# Fitting a nanobody to a DUF2158 protein

A phenylalanine sits in a nonpolar loop between two strands of the target, a DUF2158 domain-containing protein from Burkholderiaceae. The starting nanobody meets this loop and the neighbouring strands with its framework and its three binding loops, CDR1 to CDR3.

Target sequence: MTATTSQQEQQGDIVPHTTPYQTGDVFRLKSGGRPMTATWVGPVAFAPGIWLICEWFDASGKPQQGMFDAATLEPIVHA

Starting nanobody: QVQLQESGGGSVQPGGSLTLSCAASGYTSSIFEVGWFRQAPGKENEGVAAIIPRFGFTTYADSVKGRFTISRDNAKDTVYLRMNSLKPEDTAIYYCASWDRYKNEDGEFDYWGQGTQVTVSS

Co-folded model of the target and the binder:
């Protein structure tokens, strides 16, 4: 619970602060793109891995949402 | 609560096509994902295809890729399974099922229809 560890234990999903995919975290596509905020993390049927719903604002300033394979994302650590 | 009603089943010859419909009613705004499952005689229940209707995000079992297409019409709260190039091994009772984004206990589909029979034979 306490976030005092800077070297987070990357041993599993049961330690919240070591899970790379949490709601509220900010990501971008590894292929490039704008920052997006994760609003949901979970499984989807018939697909392996962890999936995220992310939100961002388009060029017009309108909120957008998309569904992403976590494997295509990289975190943005500018907290 | 959500109710699901399948329709569109029937008998066709090998190579034929059918489209199944899954009409949702009740608290349909809570639905996160809708899936199609099937059970052939003497076999376990098998996932076929799924869609997250809000995003149009689809997934398929390997056995049906390229032959089946899942789609949705959100205005009608209906999900479709278009089945092409049908084979005798596709013979089964097909069920639609859904799960609610507010239920996160098991990650399993919570609501199930009663099923519709698809029979592929000469």
């Amino acid at each position: 619970m306490t976030a005092t560890t800077s070297q987070q234990e990357q041993q599993g999903d049961i330690v919240p602060h070591t899970t790379p995919y949490q709601t509220g975290d900010v990501f971008r596509l590894k292929s490039g793109g704008r920052p997006m905020t994760a609003t949901w993390v979970g499984p989807v049927a018939f697909a392996p891995g962890i999936w995220l719903i992310c939100e961002w604002f388009d060029a017009s300033g309108k909120p957008q949402q998309g569904m992403f394979d976590a494997a295509t994302l990289e975190p943005i650590v500018h907290a | 609560q959500v109710q699901l009603q399948e329709s569109g089943g029937g008998s066709v010859q090998p190579g034929g096509s059918l489209t199944l419909s899954c009409a949702a009613s009740g608290y349909t705004s809570s639905i996160f994902e809708v899936g199609w499952f099937r059970q052939a005689p003497g076999k376990e229940n098998e996932g076929v295809a799924a869609i997250i209707p809000r995003f149009g995000f689809t997934t398929y079992a390997d056995s049906v890729k390229g032959r089946f297409t899942i789609s949705r019409d959100n205005a009608k709260d209906t999900v479709y399974l278009r089945m092409n190039s049908l084979k005798p091994e596709d013979t089964a009772i097909y069920y639609c099922a859904s799960w609610d984004r507010y239920k996160n206990e098991d990650g399993e589909f919570d609501y199930w229809g009663q099923g519709t029979q698809v029979t592929v034979s000469s």

All structures and binding changes here come from computer prediction, not from measurement. Replacements are always in the nanobody, and each mutant is built from, and compared with, the running best.

## 1. F55W + F57Y

Problem: What happens when two CDR2 phenylalanines become larger aromatics?

Solution: Predicted affinity decreases. Originally, Phe55 lies against target Ile53, Gln65, Gly66 and Met67, and Phe57 against target Val44 and Trp51. The mutant cannot be placed reliably, so a poor fit of either ring is only a guess.

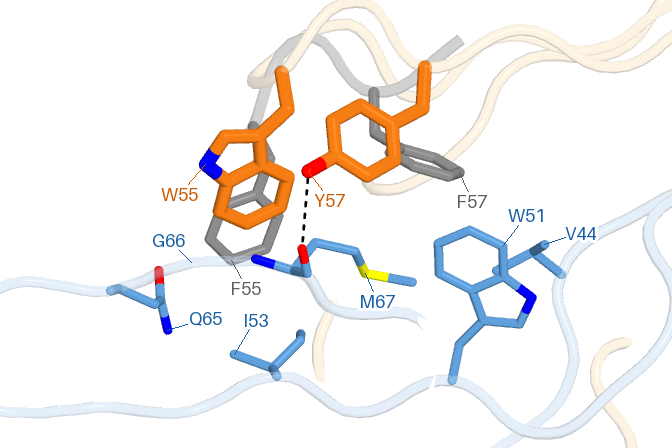
F55W + F57Y, with old side chains in gray, new ones in orange, and target residues including Val44, Trp51, Ile53 and Met67 in blue. In every panel, a dashed line is a polar contact in that particular model; some don't hold up in repeat predictions, and the text doesn't count them.

## 2. E33F

Problem: How does a phenylalanine fare in place of this CDR1 glutamate?

Solution: The predicted effect is negative. Glu33 touches target Ala45 and hydrogen-bonds to its backbone. A phenylalanine side chain cannot make that bond, a plausible cause, although the mutant's position is uncertain.

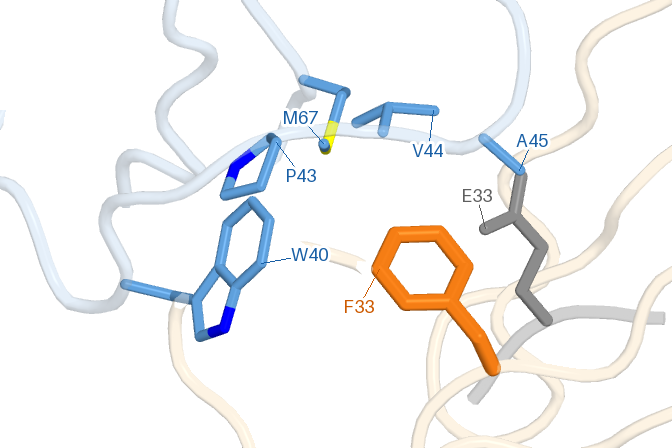
E33F with target Trp40, Pro43, Val44, Ala45 and Met67.

## 3. F32L + F109W

Problem: What follows from a smaller side chain in CDR1 and a larger one in CDR3?

Solution: The pair is predicted to be tolerated, but is not kept. Leu32 retains target Trp40 and lets go of Ile53, while Trp109 meets target Ala45 as Phe109 did. The nanobody shifts, and its Phe37 leaves target Phe46.

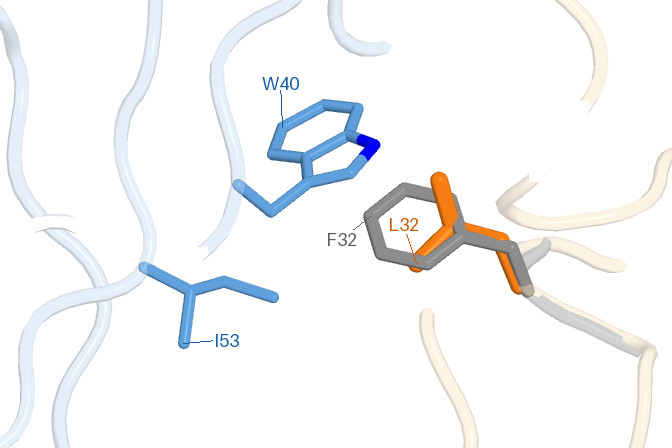
F32L near target Trp40 and Ile53, with the old binder laid onto the new pose.

## 4. F55S

Problem: Does a small, polar serine suit this CDR2 position?

Solution: It underperforms in silico, and no dependable complex emerges. Serine probably covers too little of the target patch around Ile53 and Met67, where the ring sat.

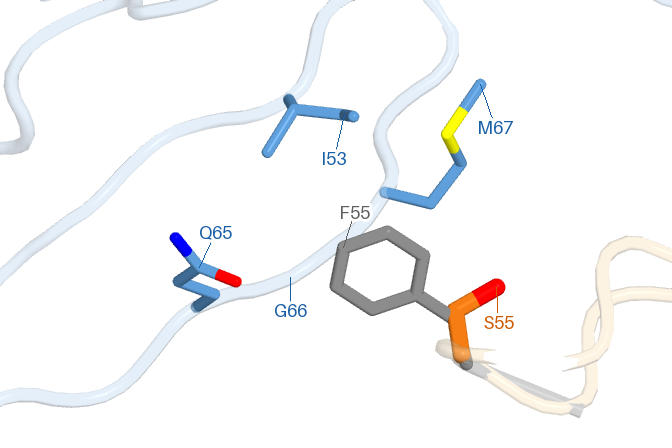
F55S, laid onto the earlier pose, with target Ile53, Gln65, Gly66 and Met67.

## 5. I52V + F55N

Problem: What if CDR2 takes a shorter valine and a polar asparagine together?

Solution: Predicted affinity is about unchanged, and the start remains the running best. Val52 loses Ile52's hold on target Val44 and Met67, and Asn55 keeps only target Gln65 and Met67. However, binder Arg54 now leans on target Ile53 and Gln65 and forms a salt bridge with target Glu55, which may compensate.

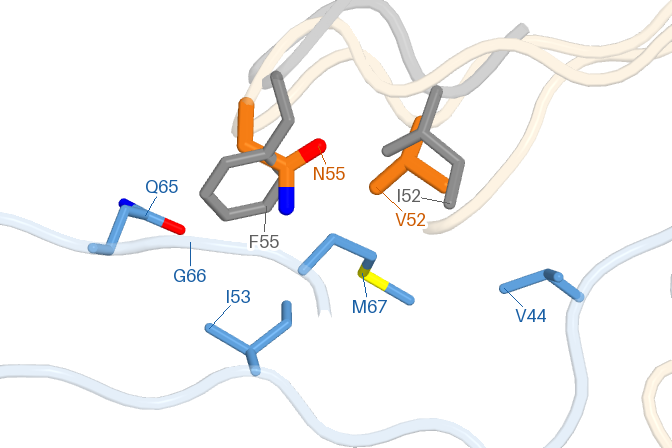
I52V + F55N with target Val44, Ile53, Gln65, Gly66 and Met67.

## 6. E33F + F57V

Problem: What comes of adding a ring to CDR1 while removing one from CDR2?

Solution: The result is a predicted loss, with no trustworthy placement. The glutamate that bonded to target Ala45 is gone, as is the ring against target Val44 and Trp51. E33F already underperforms alone, so valine's own effect is unknown.

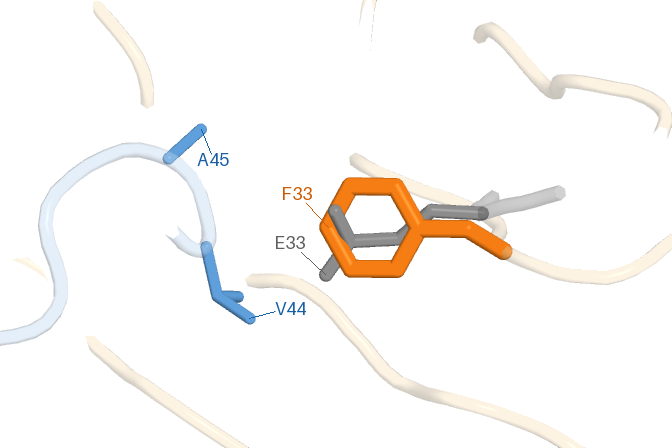
E33F with target Val44 and Ala45.

## 7. F32Y + R54Y

Problem: How do tyrosines fare at these CDR1 and CDR2 positions?

Solution: Together they are predicted to be damaging. Phe32 rested on target Trp40 and Ile53, and Arg54 hydrogen-bonded to target Gln65. The new arrangement is too uncertain to explain the loss.

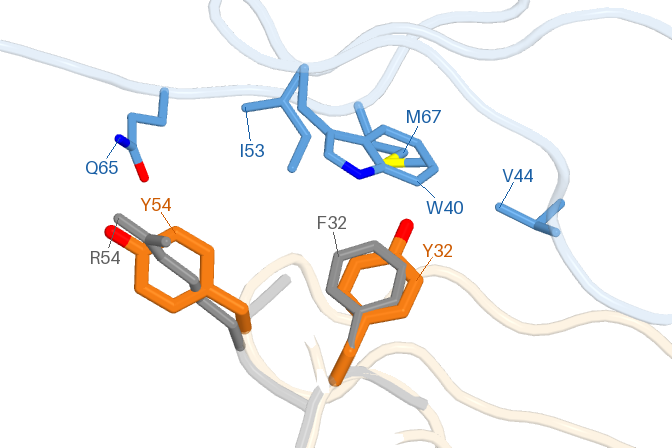
F32Y + R54Y, laid onto the earlier pose, with target residues including Trp40, Ile53 and Gln65.

## 8. F55K

Problem: What does a long, charged lysine do here in CDR2?

Solution: It lowers predicted affinity. The mutant has no clear binding position, but a charge is probably a poor substitute for a ring against nonpolar target Ile53 and Met67.

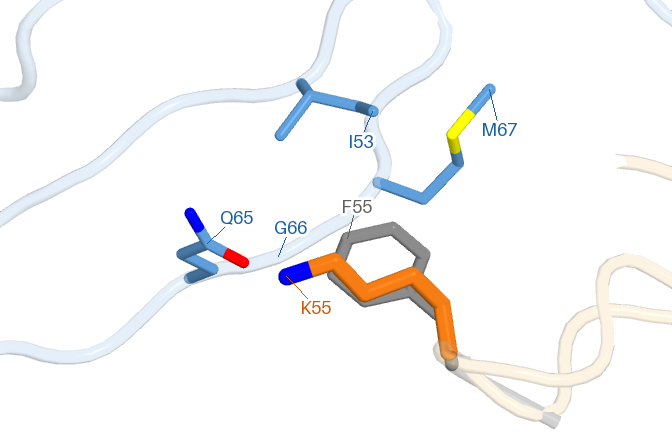
F55K, laid onto the earlier pose, with target Ile53, Gln65, Gly66 and Met67.

## 9. F57L

Problem: What is the effect of exchanging this CDR2 ring for leucine?

Solution: Predicted affinity increases, giving a new running best. Leu57 keeps the ring's contacts with target Val44 and Trp51 and also reaches Met67. A branched side chain may fit this hydrophobic patch more closely than a flat one.

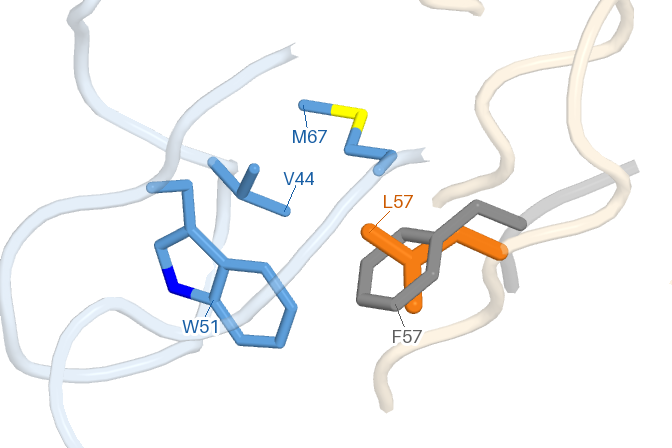
F57L with target Val44, Trp51 and Met67.

## 10. F55L

Problem: How does the same exchange fare two positions earlier in CDR2?

Solution: It brings a large predicted loss and leaves the complex poorly defined. Hydrophobicity alone seems insufficient: the flat ring may matter for spanning target Ile53 and Gln65 to Met67.

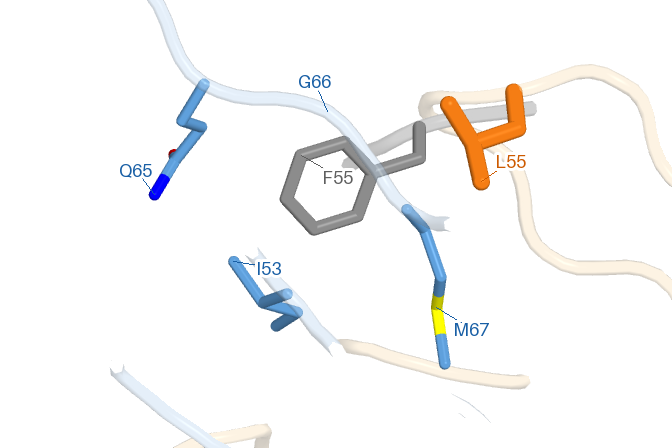
F55L with target Ile53, Gln65, Gly66 and Met67.

## 11. A50G

Problem: What happens when this CDR2 alanine loses its methyl group?

Solution: The predicted effect is neutral, and alanine stays. Ala50 sits against target Phe46, which glycine only grazes, so the methyl apparently contributes little.

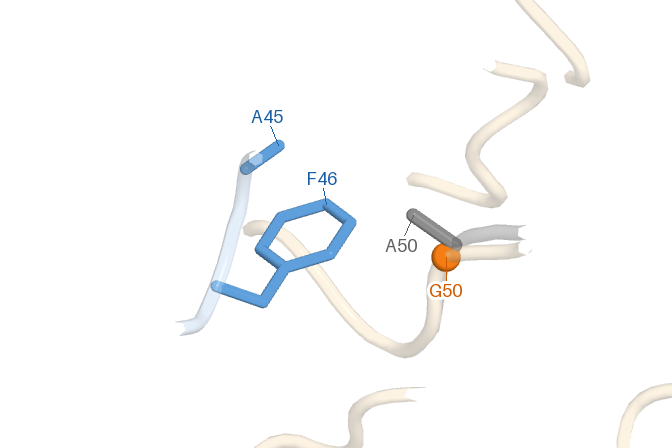
A50G with target Ala45 and Phe46.

## 12. G107I

Problem: What follows when a CDR3 glycine becomes a bulky isoleucine?

Solution: The predicted gain is large, and the replacement is carried forward. Gly107 had no lasting contact, whereas Ile107 lies along target Pro43, Val44 and Ala45. Binder Glu33 also picks up target Val44. Covering more of this nonpolar loop likely explains the gain.

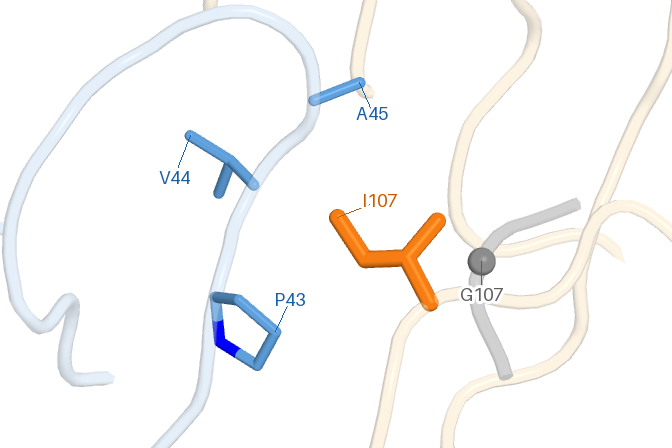
G107I with target Pro43, Val44 and Ala45.

## 13. F32L + W99R

Problem: How do leucine in CDR1 and arginine in CDR3 fare in place of two aromatics?

Solution: The mutant outperforms in silico and becomes the running best. Leu32 keeps target Trp40 but gives up Ile53 and Met67. Trp99 only brushed target Trp40 and Pro43, while Arg99 hydrogen-bonds to the Pro43 backbone.

Nearby, binder Arg101 trades packing against target Trp40 for a bond from its own backbone, and binder Asn104 meets Trp40 and bonds to the target's Val41 backbone. Binder Glu33 releases target Val44. The new bonds may outweigh the lost packing, but neither replacement is tested alone.

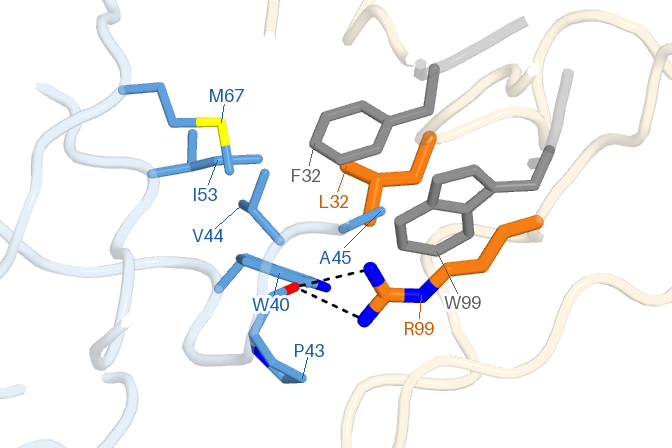
F32L + W99R with target residues including Trp40, Pro43, Ile53 and Met67.

## 14. R54N

Problem: What if this CDR2 arginine becomes a shorter, uncharged asparagine?

Solution: Predicted affinity holds steady, and arginine is retained. The hydrogen bond to target Gln65 disappears with nothing in its place, suggesting that it is dispensable.

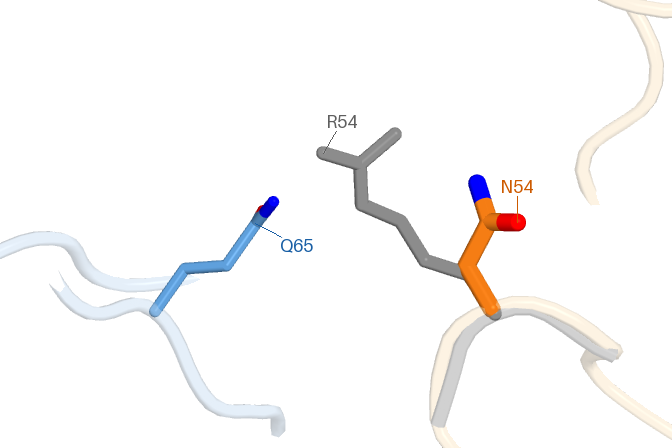
R54N with target Gln65.

## 15. E33H + R54F

Problem: What comes of replacing charges in CDR1 and CDR2 with rings?

Solution: Predicted affinity decreases sharply. His33 touches target Val44 and Ala45 but lacks glutamate's bond to the backbone, and Phe54 rests on target Gln65 without bonding. Binder Phe37 also loses target Phe46. Since the Gln65 bond seemed dispensable, suspicion falls on position 33, though this pair cannot establish that.

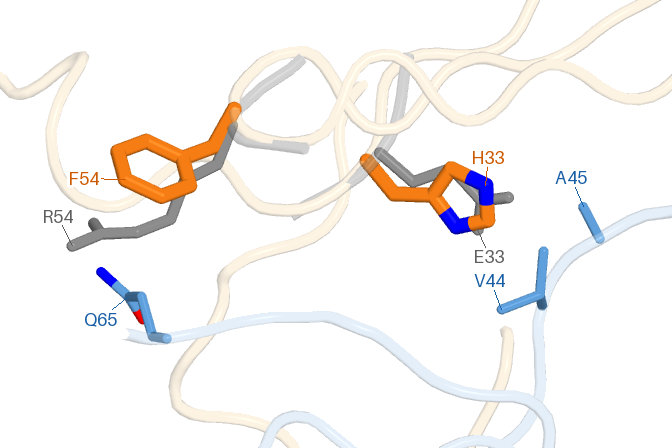
E33H + R54F with target Val44, Ala45 and Gln65.

## 16. E105S

Problem: How does serine compare with glutamate at this CDR3 position?

Solution: The two are level in silico, so the running best stands. Glu105 only skimmed target Pro43, and Ser105 has no stable partner. Binder Arg101 gains a hydrogen bond to target Thr39, while binder Asn104 loses target Trp40 and Val41, and binder Phe37 loses target Phe46.

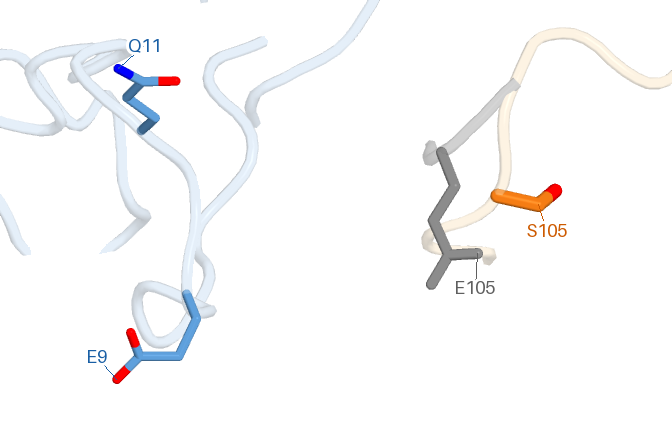
E105S with target Glu9 and Gln11.

## 17. R101Y

Problem: What does tyrosine do in place of this CDR3 arginine?

Solution: It is predicted to be tolerated, without a gain, and is not adopted. The hydrogen bond to target Trp40 survives, presumably because it uses the binder's backbone. The ring's added packing against Trp40 brings no evident benefit.

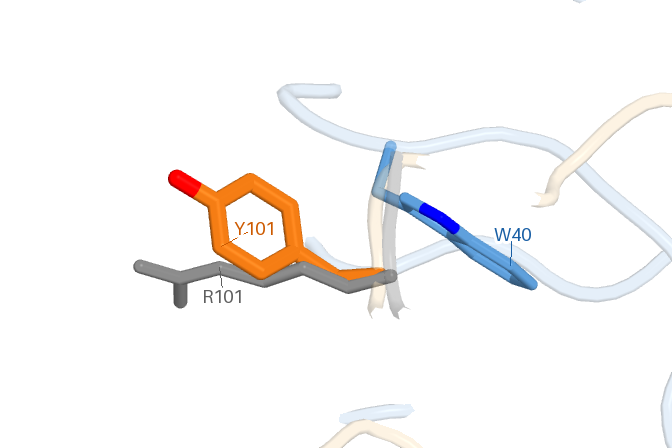
R101Y with target Trp40.

## 18. I52Y

Problem: What happens when this CDR2 isoleucine becomes tyrosine?

Solution: The predicted effect is strongly negative. Tyr52 still touches target Val44 and Met67 and adds a bond to the Ala45 backbone. But binder Glu33 loses both its bond and its packing there, and binder Phe37 leaves target Phe46. The larger side chain appears to displace more valuable contacts.

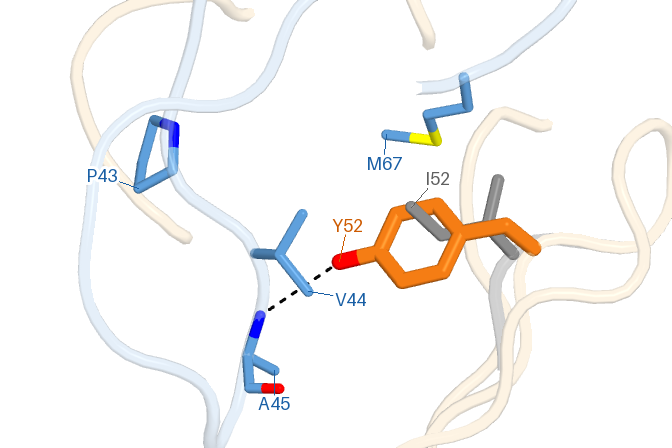
I52Y with target Pro43, Val44, Ala45 and Met67.

## What this target wants

The best design overall is mutant 13, which carries F32L + F57L + W99R + G107I. It far outperforms the start in silico, and its interface is predicted with confidence.

Final nanobody: QVQLQESGGGSVQPGGSLTLSCAASGYTSSILEVGWFRQAPGKENEGVAAIIPRFGLTTYADSVKGRFTISRDNAKDTVYLRMNSLKPEDTAIYYCASRDRYKNEDIEFDYWGQGTQVTVSS

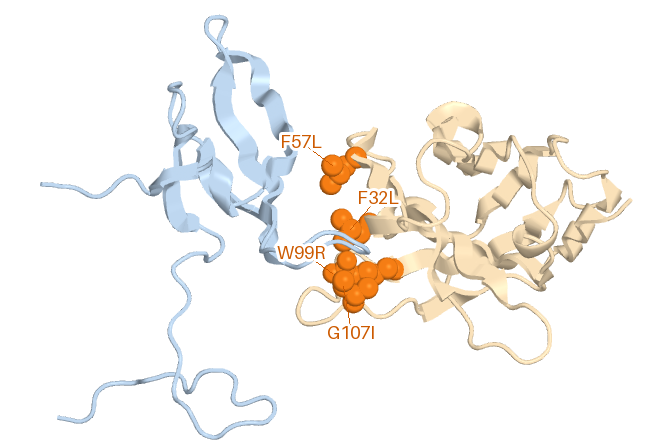
The final complex, with the target in pale blue, the binder in pale orange and the side chains that differ from the start as orange spheres.

The predictions favor nonpolar cover for the target loop from Pro43 to Phe46. Branched side chains suit binder positions 107 and 57, alongside Ile52, while binder Phe109 meets target Ala45 and binder Phe37, Ala50 and Thr59 meet target Phe46. Over target Ile53 and Met67, phenylalanine is preferred at binder position 55.

They also favor hydrogen bonds to the target backbone: from binder Glu33 and Thr59 to Ala45, from Arg99 to Pro43, and, apparently less critically, from Asn104 to Val41. Arg99 is supported only in combination with Leu32, which rests on target Trp40.

Binder positions 50, 54, 101 and 105 each tolerate the single replacement tried. The predictions disfavor rings at 33, tyrosine at 52, and serine, lysine or leucine at 55.